# Nanobody substitutions at the interface with ClpS

The target is the ATP-dependent Clp protease adapter ClpS from the Rhizobium/Agrobacterium group.

Target sequence: MANQVGLKQQTATKPKVERPKLYKVLLHNDDYTPREFVVLVLKVVFRMGEEASQKVMITAHRMGSCVVVVCPKDVAETKVTEAMDLAKDAEFPLMFTAEPEE

Starting nanobody, numbered sequentially: QVQLVESGGGSVQAGGSLRLSCAASGSILELLFQGWYRQAPGKQRELVAAITIGIPNQYADFVKGRFTISRDNAKNTVYLQMNSLKPEDTAVYYCKALVLIDESGNRAYRYWGQGTQVTVSS

Folding the sequences together gives this model.
Amino acid sequence: MANQVGLKQQTATKPKVERPKLYKVLLHNDDYTPREFVVLVLKVVFRMGEEASQKVMITAHRMGSCVVVVCPKDVAETKVTEAMDLAKDAEFPLMFTAEPEE
Amino acid sequence: QVQLVESGGGSVQAGGSLRLSCAASGSILELLFQGWYRQAPGKQRELVAAITIGIPNQYADFVKGRFTISRDNAKNTVYLQMNSLKPEDTAVYYCKALVLIDESGNRAYRYWGQGTQVTVSS
Repeated sequence: MANQVGLKQQTATKPKVERPKLYKVLLHNDDYTPREFVVLVLKVVFRMGEEASQKVMITAHRMGSCVVVVCPKDVAETKVTEAMDLAKDAEFPLMFTAEPEE
Repeated sequence: QVQLVESGGGSVQAGGSLRLSCAASGSILELLFQGWYRQAPGKQRELVAAITIGIPNQYADFVKGRFTISRDNAKNTVYLQMNSLKPEDTAVYYCKALVLIDESGNRAYRYWGQGTQVTVSS
């Protein structure tokens, strides 16, 4: 409701200058985290489907890392924190980072 | 919210057995992880055994086949069967759970039980 009401103030005199700066969330490969757990984290924290999660996990395994999502900084940092906390709590060394897309 | 209720602790002689239980209750969409940790005086809390959805159970090296973790999915209860107990196993044992409660948040929540004392005498 609030954002739809806010859309009512959009005018031609307020130029849409730039999109927010975006960040890549990267999954990094390691030799200790089971692949099934990697898929679980992608599904739970990033809302990815099974097929997409498997592809990201395989890519990280083969290439050393894989982009999971591109989003605004605050969201990216929150998702990295949530993913790494889940891994730490399950006793795995799984690593995610957030980097500017620039 | 979620509560973890531990039971089954107590005192036994070396070589004896105990069975710990940890029942999880409350608003639970899915239990991602249930595990047992222990903490002896002056030591850091350490993993003993855990069940994580979709992967084989984890056991600490010091368990060496003496302990078995199992779960009754209908009751959201994890058990730790502890056989061939040694004085070194003396510690407070804690249950931990990682629980998915709220689909909109896509966030797992961590809960700890209050701990149950296990004492193994020579």

All structures and changes in binding are predictions, not measurements.

## Round 1: Thr52Ile and Leu98Ser

All told, the Thr52Ile/Leu98Ser variant is predicted to bind much more weakly than the starting design. Originally, binder Thr52 in CDR2 meets target Phe37, while Leu98 in CDR3 rests against target Asp89 and Ala90. The variant cannot be placed reliably. Serine may leave a gap where leucine sat, but the effects are not separated. Neither substitution is retained.

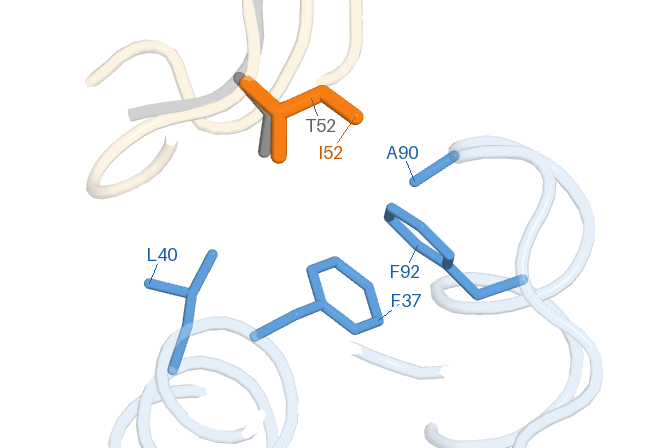
Thr52Ile overlaid on the earlier pose near target Phe37 and Phe92, with the old side chain gray, the new one orange and target residues blue. In every panel, a dashed line is a polar contact in that particular model; some don't hold up in repeat predictions, and the text doesn't count them.

## Round 2: Ile55Val

Ile55Val yields a predicted gain in affinity. At this CDR2 position, isoleucine contacts target Pro34, Glu36 and Phe92. Valine keeps these and adds Phe37, suggesting that the shorter hydrophobic side chain nestles more closely. This variant becomes the working design.

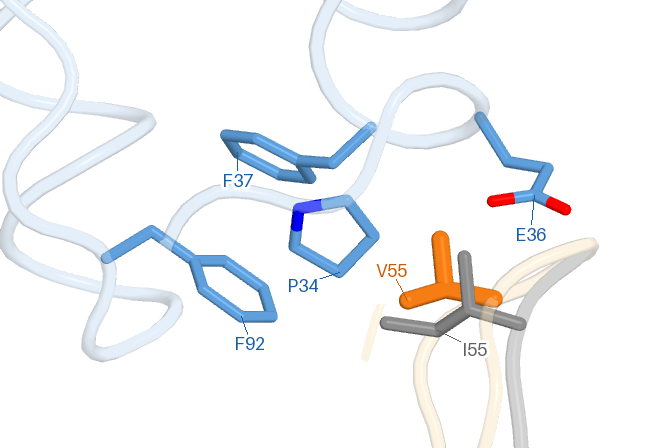
Ile55Val beside target Pro34, Glu36, Phe37 and Phe92.

## Round 3: Arg107Pro and Ala108Phe

In this model, Arg107Pro with Ala108Phe appears to leave the binder better at binding ClpS. In CDR3, Arg107 has no stable contact and Ala108 only grazes target Leu86. Their replacements reach further: proline meets target Val44, Val45 and Glu82, and phenylalanine meets Asp85 and Leu86. Covering this partly hydrophobic helical surface plausibly helps, though neither substitution can be credited alone. Both join the working design.

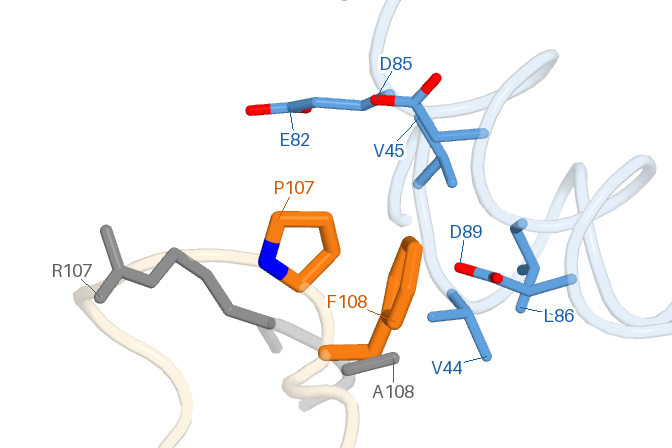
Arg107Pro and Ala108Phe near target Val44, Val45, Glu82, Asp85 and Leu86.

## Round 4: Leu31Ile, Thr52Ile and Tyr109Ala

Following Leu31Ile, Thr52Ile and Tyr109Ala, predicted binding is enhanced. Binder positions 31 (CDR1) and 109 (CDR3) make no lasting target contact before or after. Ile52 keeps threonine's contact with target Phe37 and adds Phe92, a nonpolar match for both rings. Meanwhile, binder Val55 loses Phe92, and framework Tyr37 trades its hydrogen bond to target Glu91 for one to the Asp89 backbone.

All three are carried forward, their individual contributions unresolved. Because isoleucine is accommodated here, Leu98Ser becomes the likelier cause of the round 1 loss, although the backgrounds differ.

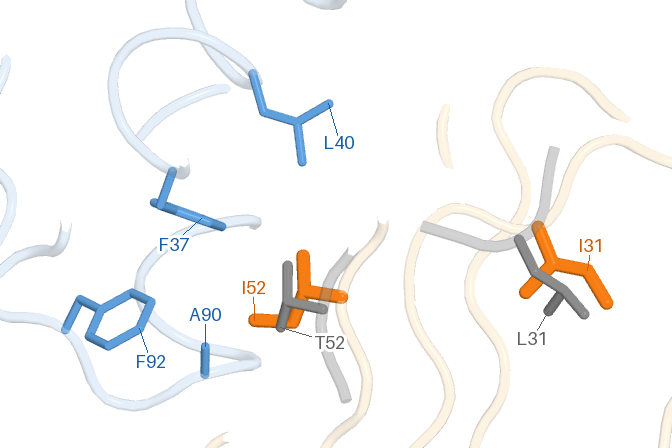
Thr52Ile and Leu31Ile, with target Phe37, Leu40, Ala90 and Phe92.

## Round 5: Leu32Arg

Overall, the Leu32Arg variant is expected to bind far more weakly. Leu32 in CDR1 lies against target Val44, and with arginine no dependable binding arrangement emerges. A long, charged side chain probably suits this nonpolar contact poorly. The working design keeps leucine.

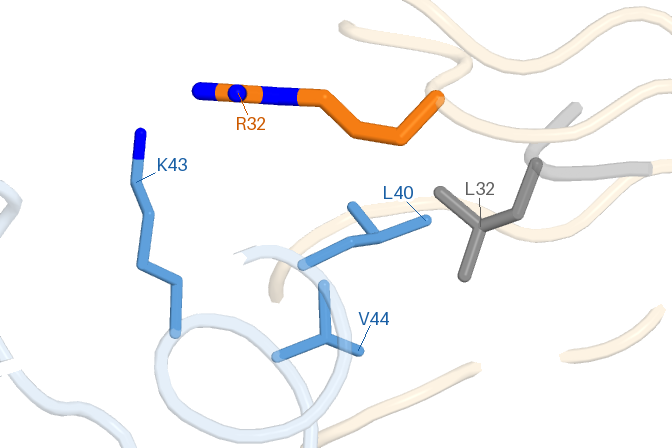
Leu32Arg near target Leu40, Lys43 and Val44.

## Round 6: Leu100Arg

Leu100Arg gives about the same predicted affinity. Leu100 in CDR3 contacts target Val44, whereas arginine sits near the similarly charged target Arg47. The contacts do not explain why this apparently unfavorable exchange is tolerated. It is not adopted.

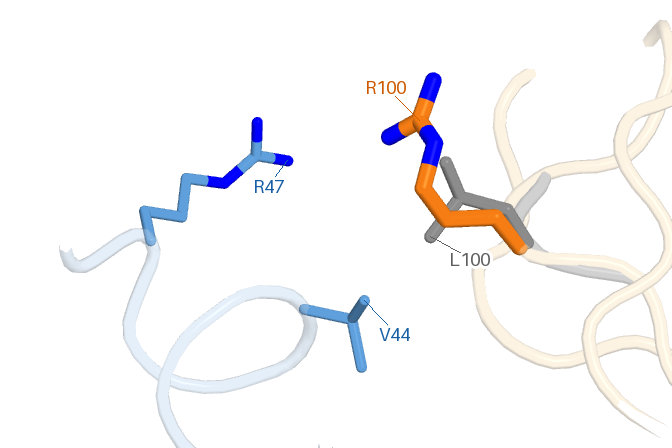
Leu100Arg beside target Val44 and Arg47.

## Round 7: Gly54Leu, Val55Asp and Arg110Leu

In the model, Gly54Leu, Val55Asp and Arg110Leu together leave the binder much worse at binding, with its position uncertain. In the working design, Gly54 in CDR2 brushes target Glu36, Val55 contacts Pro34, Glu36 and Phe37, and Arg110 in CDR3 forms a salt bridge with Asp89. Aspartate would bring negative charge beside Glu36, and Leu110 cannot form the bridge. Either could contribute, as could added bulk at 54. All are discarded.

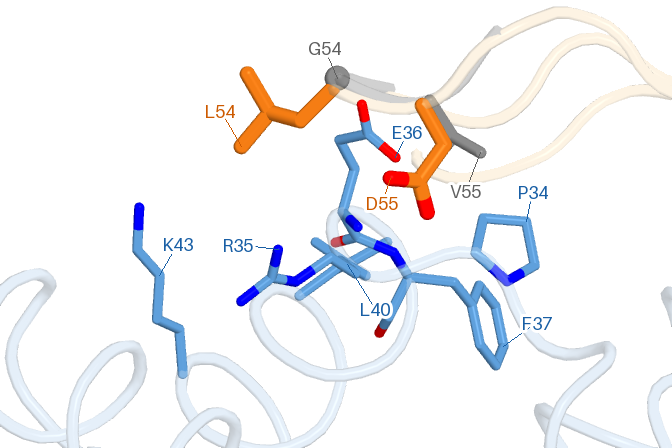
Val55Asp and Gly54Leu overlaid on the earlier pose near target Pro34, Glu36, Phe37 and Leu40.

## Round 8: Ile53Glu and Val55Ile

After Ile53Glu and Val55Ile, computed binding is reduced. Ile53 in CDR2 rests on target Leu40, which glutamate scarcely reaches. Ile55 retains target Glu36 and Phe37 but loses Pro34, and neighboring binder Pro56 loses Glu36. Both substitutions may loosen the loop's fit, consistent with the preference for valine in round 2. The working design is unchanged.

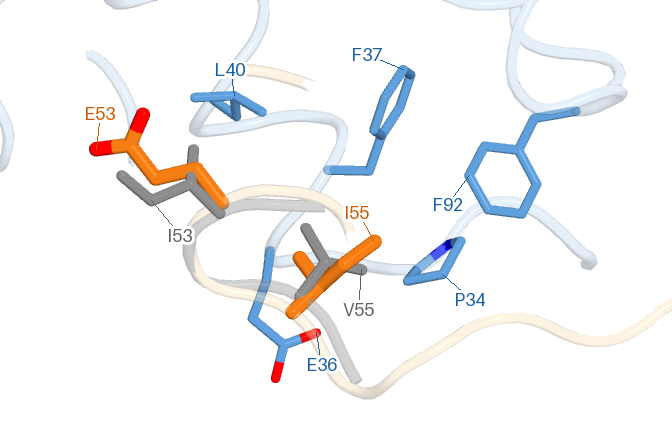
Val55Ile and Ile53Glu near target Pro34, Glu36, Phe37 and Leu40.

## Round 9: Pro56Ser and Phe108Asp

On balance, the Pro56Ser/Phe108Asp variant is predicted to bind far more weakly, and its placement is unreliable. In the working design, Pro56 in CDR2 touches target Glu36, and Phe108 now spans Val44, Val45, Glu82 and Leu86. Aspartate would remove that hydrophobic cover and add negative charge near Glu82, while serine may make CDR2 more flexible. Neither is kept.

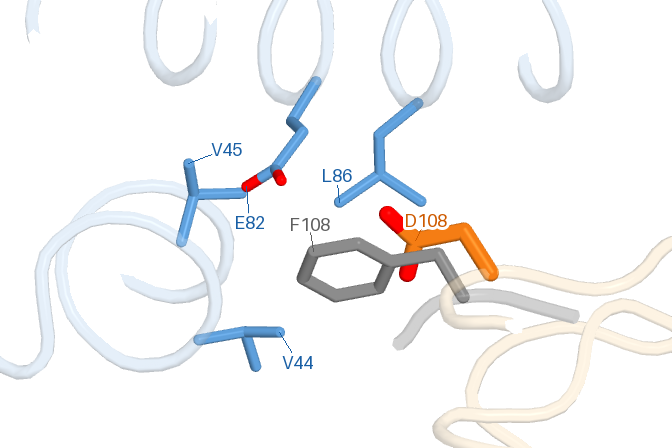
Phe108Asp with target Val44, Val45, Glu82 and Leu86.

## Round 10: Leu32Val and Lys96Asn

Leu32Val with Lys96Asn brings a large loss in predicted affinity, and the model settles on no clear complex. Valine may be too short to reproduce Leu32's contact with target Val44. Neutral asparagine cannot replace the salt bridge from Lys96 in CDR3 to target Asp89. Either could be responsible, and both are dropped.

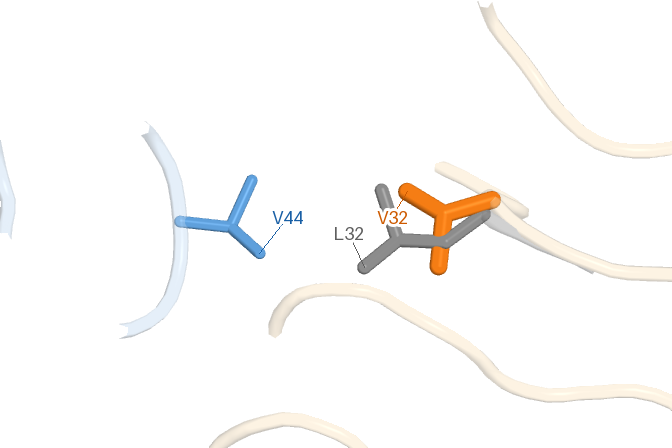
Leu32Val overlaid on the earlier pose beside target Val44.

## Round 11: Phe33Leu and Arg110Asn

In this model, Phe33Leu with Arg110Asn appears to leave the binder markedly worse at binding. Phe33 in CDR1 covers target Asp89 and Ala90, but leucine retains only Ala90. Asn110 makes just a glancing contact with Asp89, without arginine's salt bridge. Binder Leu98 picks up Asp89, while framework Leu47 loses Ala90. A looser hold on this helix probably explains the decline. The pair is rejected.

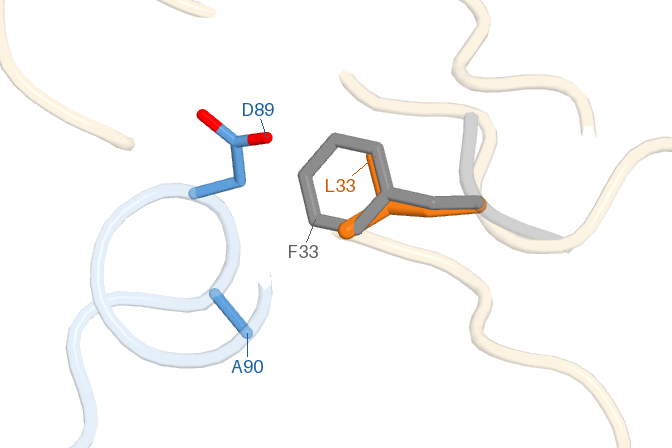
Phe33Leu beside target Asp89 and Ala90.

## Round 12: Ile52Met and Arg110Ser

Following Ile52Met and Arg110Ser, predicted binding is sharply reduced, and the binder's location is poorly defined. Flexible methionine may fit target Phe37 and Phe92 less well than branched isoleucine. Serine again removes the charge that pairs with target Asp89, although that effect is not isolated. The working design stands.

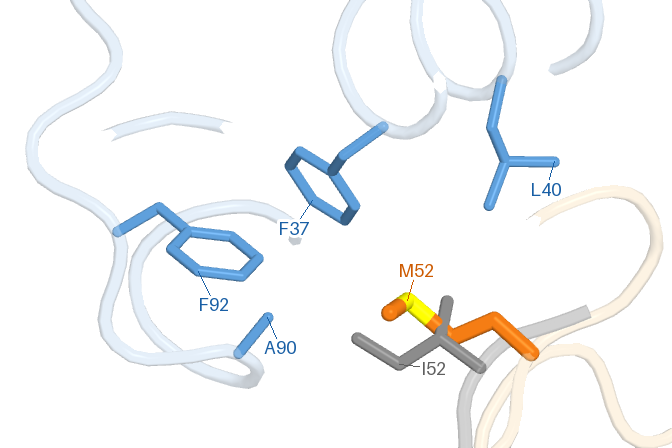
Ile52Met near target Phe37, Leu40, Ala90 and Phe92.

## Round 13: Gly54Asp

All told, the Gly54Asp variant is expected to bind about as well as the working design. Like glycine, aspartate only skims target Glu36, suggesting that this position is peripheral enough to tolerate a small acidic side chain. Glycine is retained.

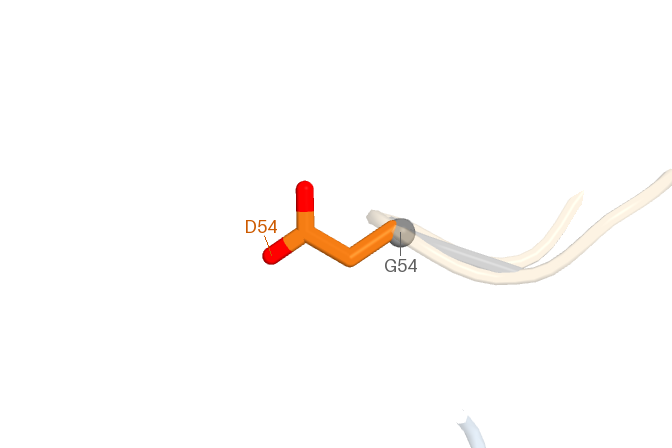
Gly54Asp, with no target residue close enough to be drawn.

## Round 14: Ile53Val, Phe108Ser and Arg110Met

Ile53Val, Phe108Ser and Arg110Met together produce a large predicted loss of affinity, with no trustworthy model of the complex. Valine shortens the side chain facing target Leu40, serine removes the ring spanning Val44, Val45, Glu82 and Leu86, and methionine lacks the charge for Asp89. These effects may compound. None is carried forward.

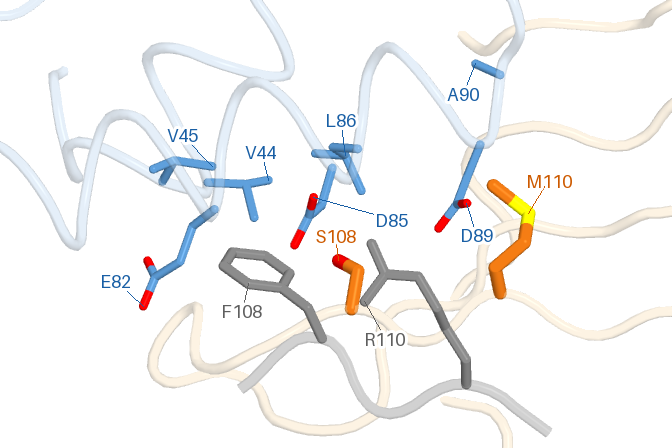
Phe108Ser and Arg110Met near target Val44, Val45, Glu82, Leu86 and Asp89.

## Round 15: Pro107Phe

In the model, Pro107Phe leaves the binder far worse at binding. Pro107 by now only grazes target Glu82, and phenylalanine finds no lasting contact. Other contacts also disappear: binder Leu100 loses target Val44, Phe108 loses Val45, and Pro56 loses Glu36. Proline may therefore act by shaping CDR3 so that its neighbors reach the target. It stays in the working design.

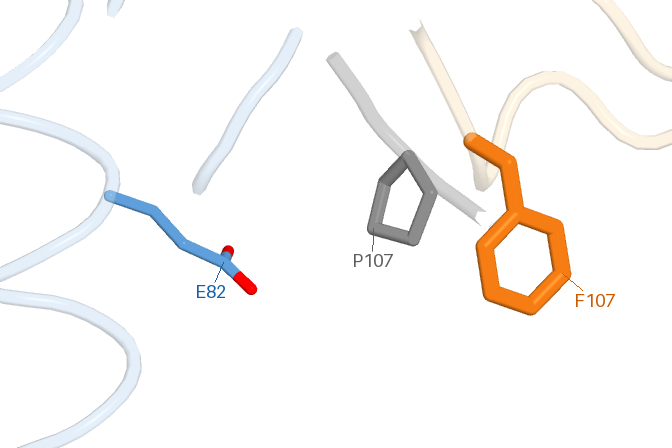
Pro107Phe near target Glu82.

## Round 16: Leu98Lys

Following Leu98Lys, computed binding is reduced. Lysine preserves leucine's current contact with target Leu86 and forms a salt bridge to Asp89, but binder Arg110 loses its own bridge to that residue. With Lys96 also nearby, the extra positive charge seems to compete with an existing partner. Leucine is retained.

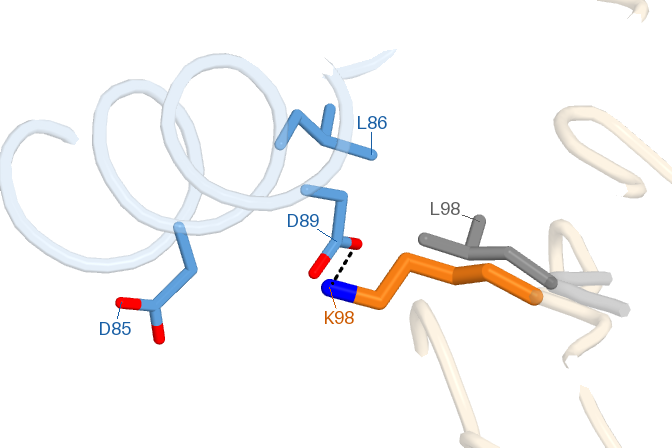
Leu98Lys beside target Asp85, Leu86 and Asp89.

## Final design and target preferences

The best design is the one from round 4, carrying Leu31Ile, Thr52Ile, Ile55Val, Arg107Pro, Ala108Phe and Tyr109Ala. It is predicted to bind far better than the starting design, with a confidently modeled interface.

Final sequence: QVQLVESGGGSVQAGGSLRLSCAASGSILEILFQGWYRQAPGKQRELVAAIIIGVPNQYADFVKGRFTISRDNAKNTVYLQMNSLKPEDTAVYYCKALVLIDESGNPFARYWGQGTQVTVSS

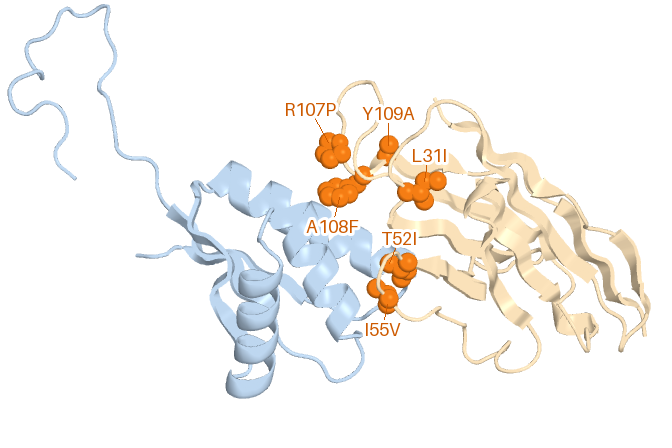
The final complex, with the target pale blue, the binder pale orange and side chains that differ from the start as orange spheres.

The predictions favor close-fitting hydrophobic side chains on two target surfaces. Around target Pro34, Phe37, Leu40 and Phe92, these are binder Ile52, Ile53 and the compact Val55. Around target Val44, Val45 and Leu86, they are binder Leu32, Leu98 and the aromatic Phe108, apparently supported by Pro107.

At target Asp89, the predictions favor two positive partners, binder Lys96 and Arg110, alongside the Phe33 ring and a hydrogen bond from Tyr37 to the target backbone. Every variant replacing Arg110 fares much worse, though each also carries other substitutions.

Single substitutions argue against arginine at binder position 32, phenylalanine at 107 and lysine at 98. Combined substitutions suggest, less firmly, avoiding acidic residues at 53, 55 and 108 and serine at 98 or 108. Aspartate at 54 and arginine at 100 are tolerated but bring no predicted benefit.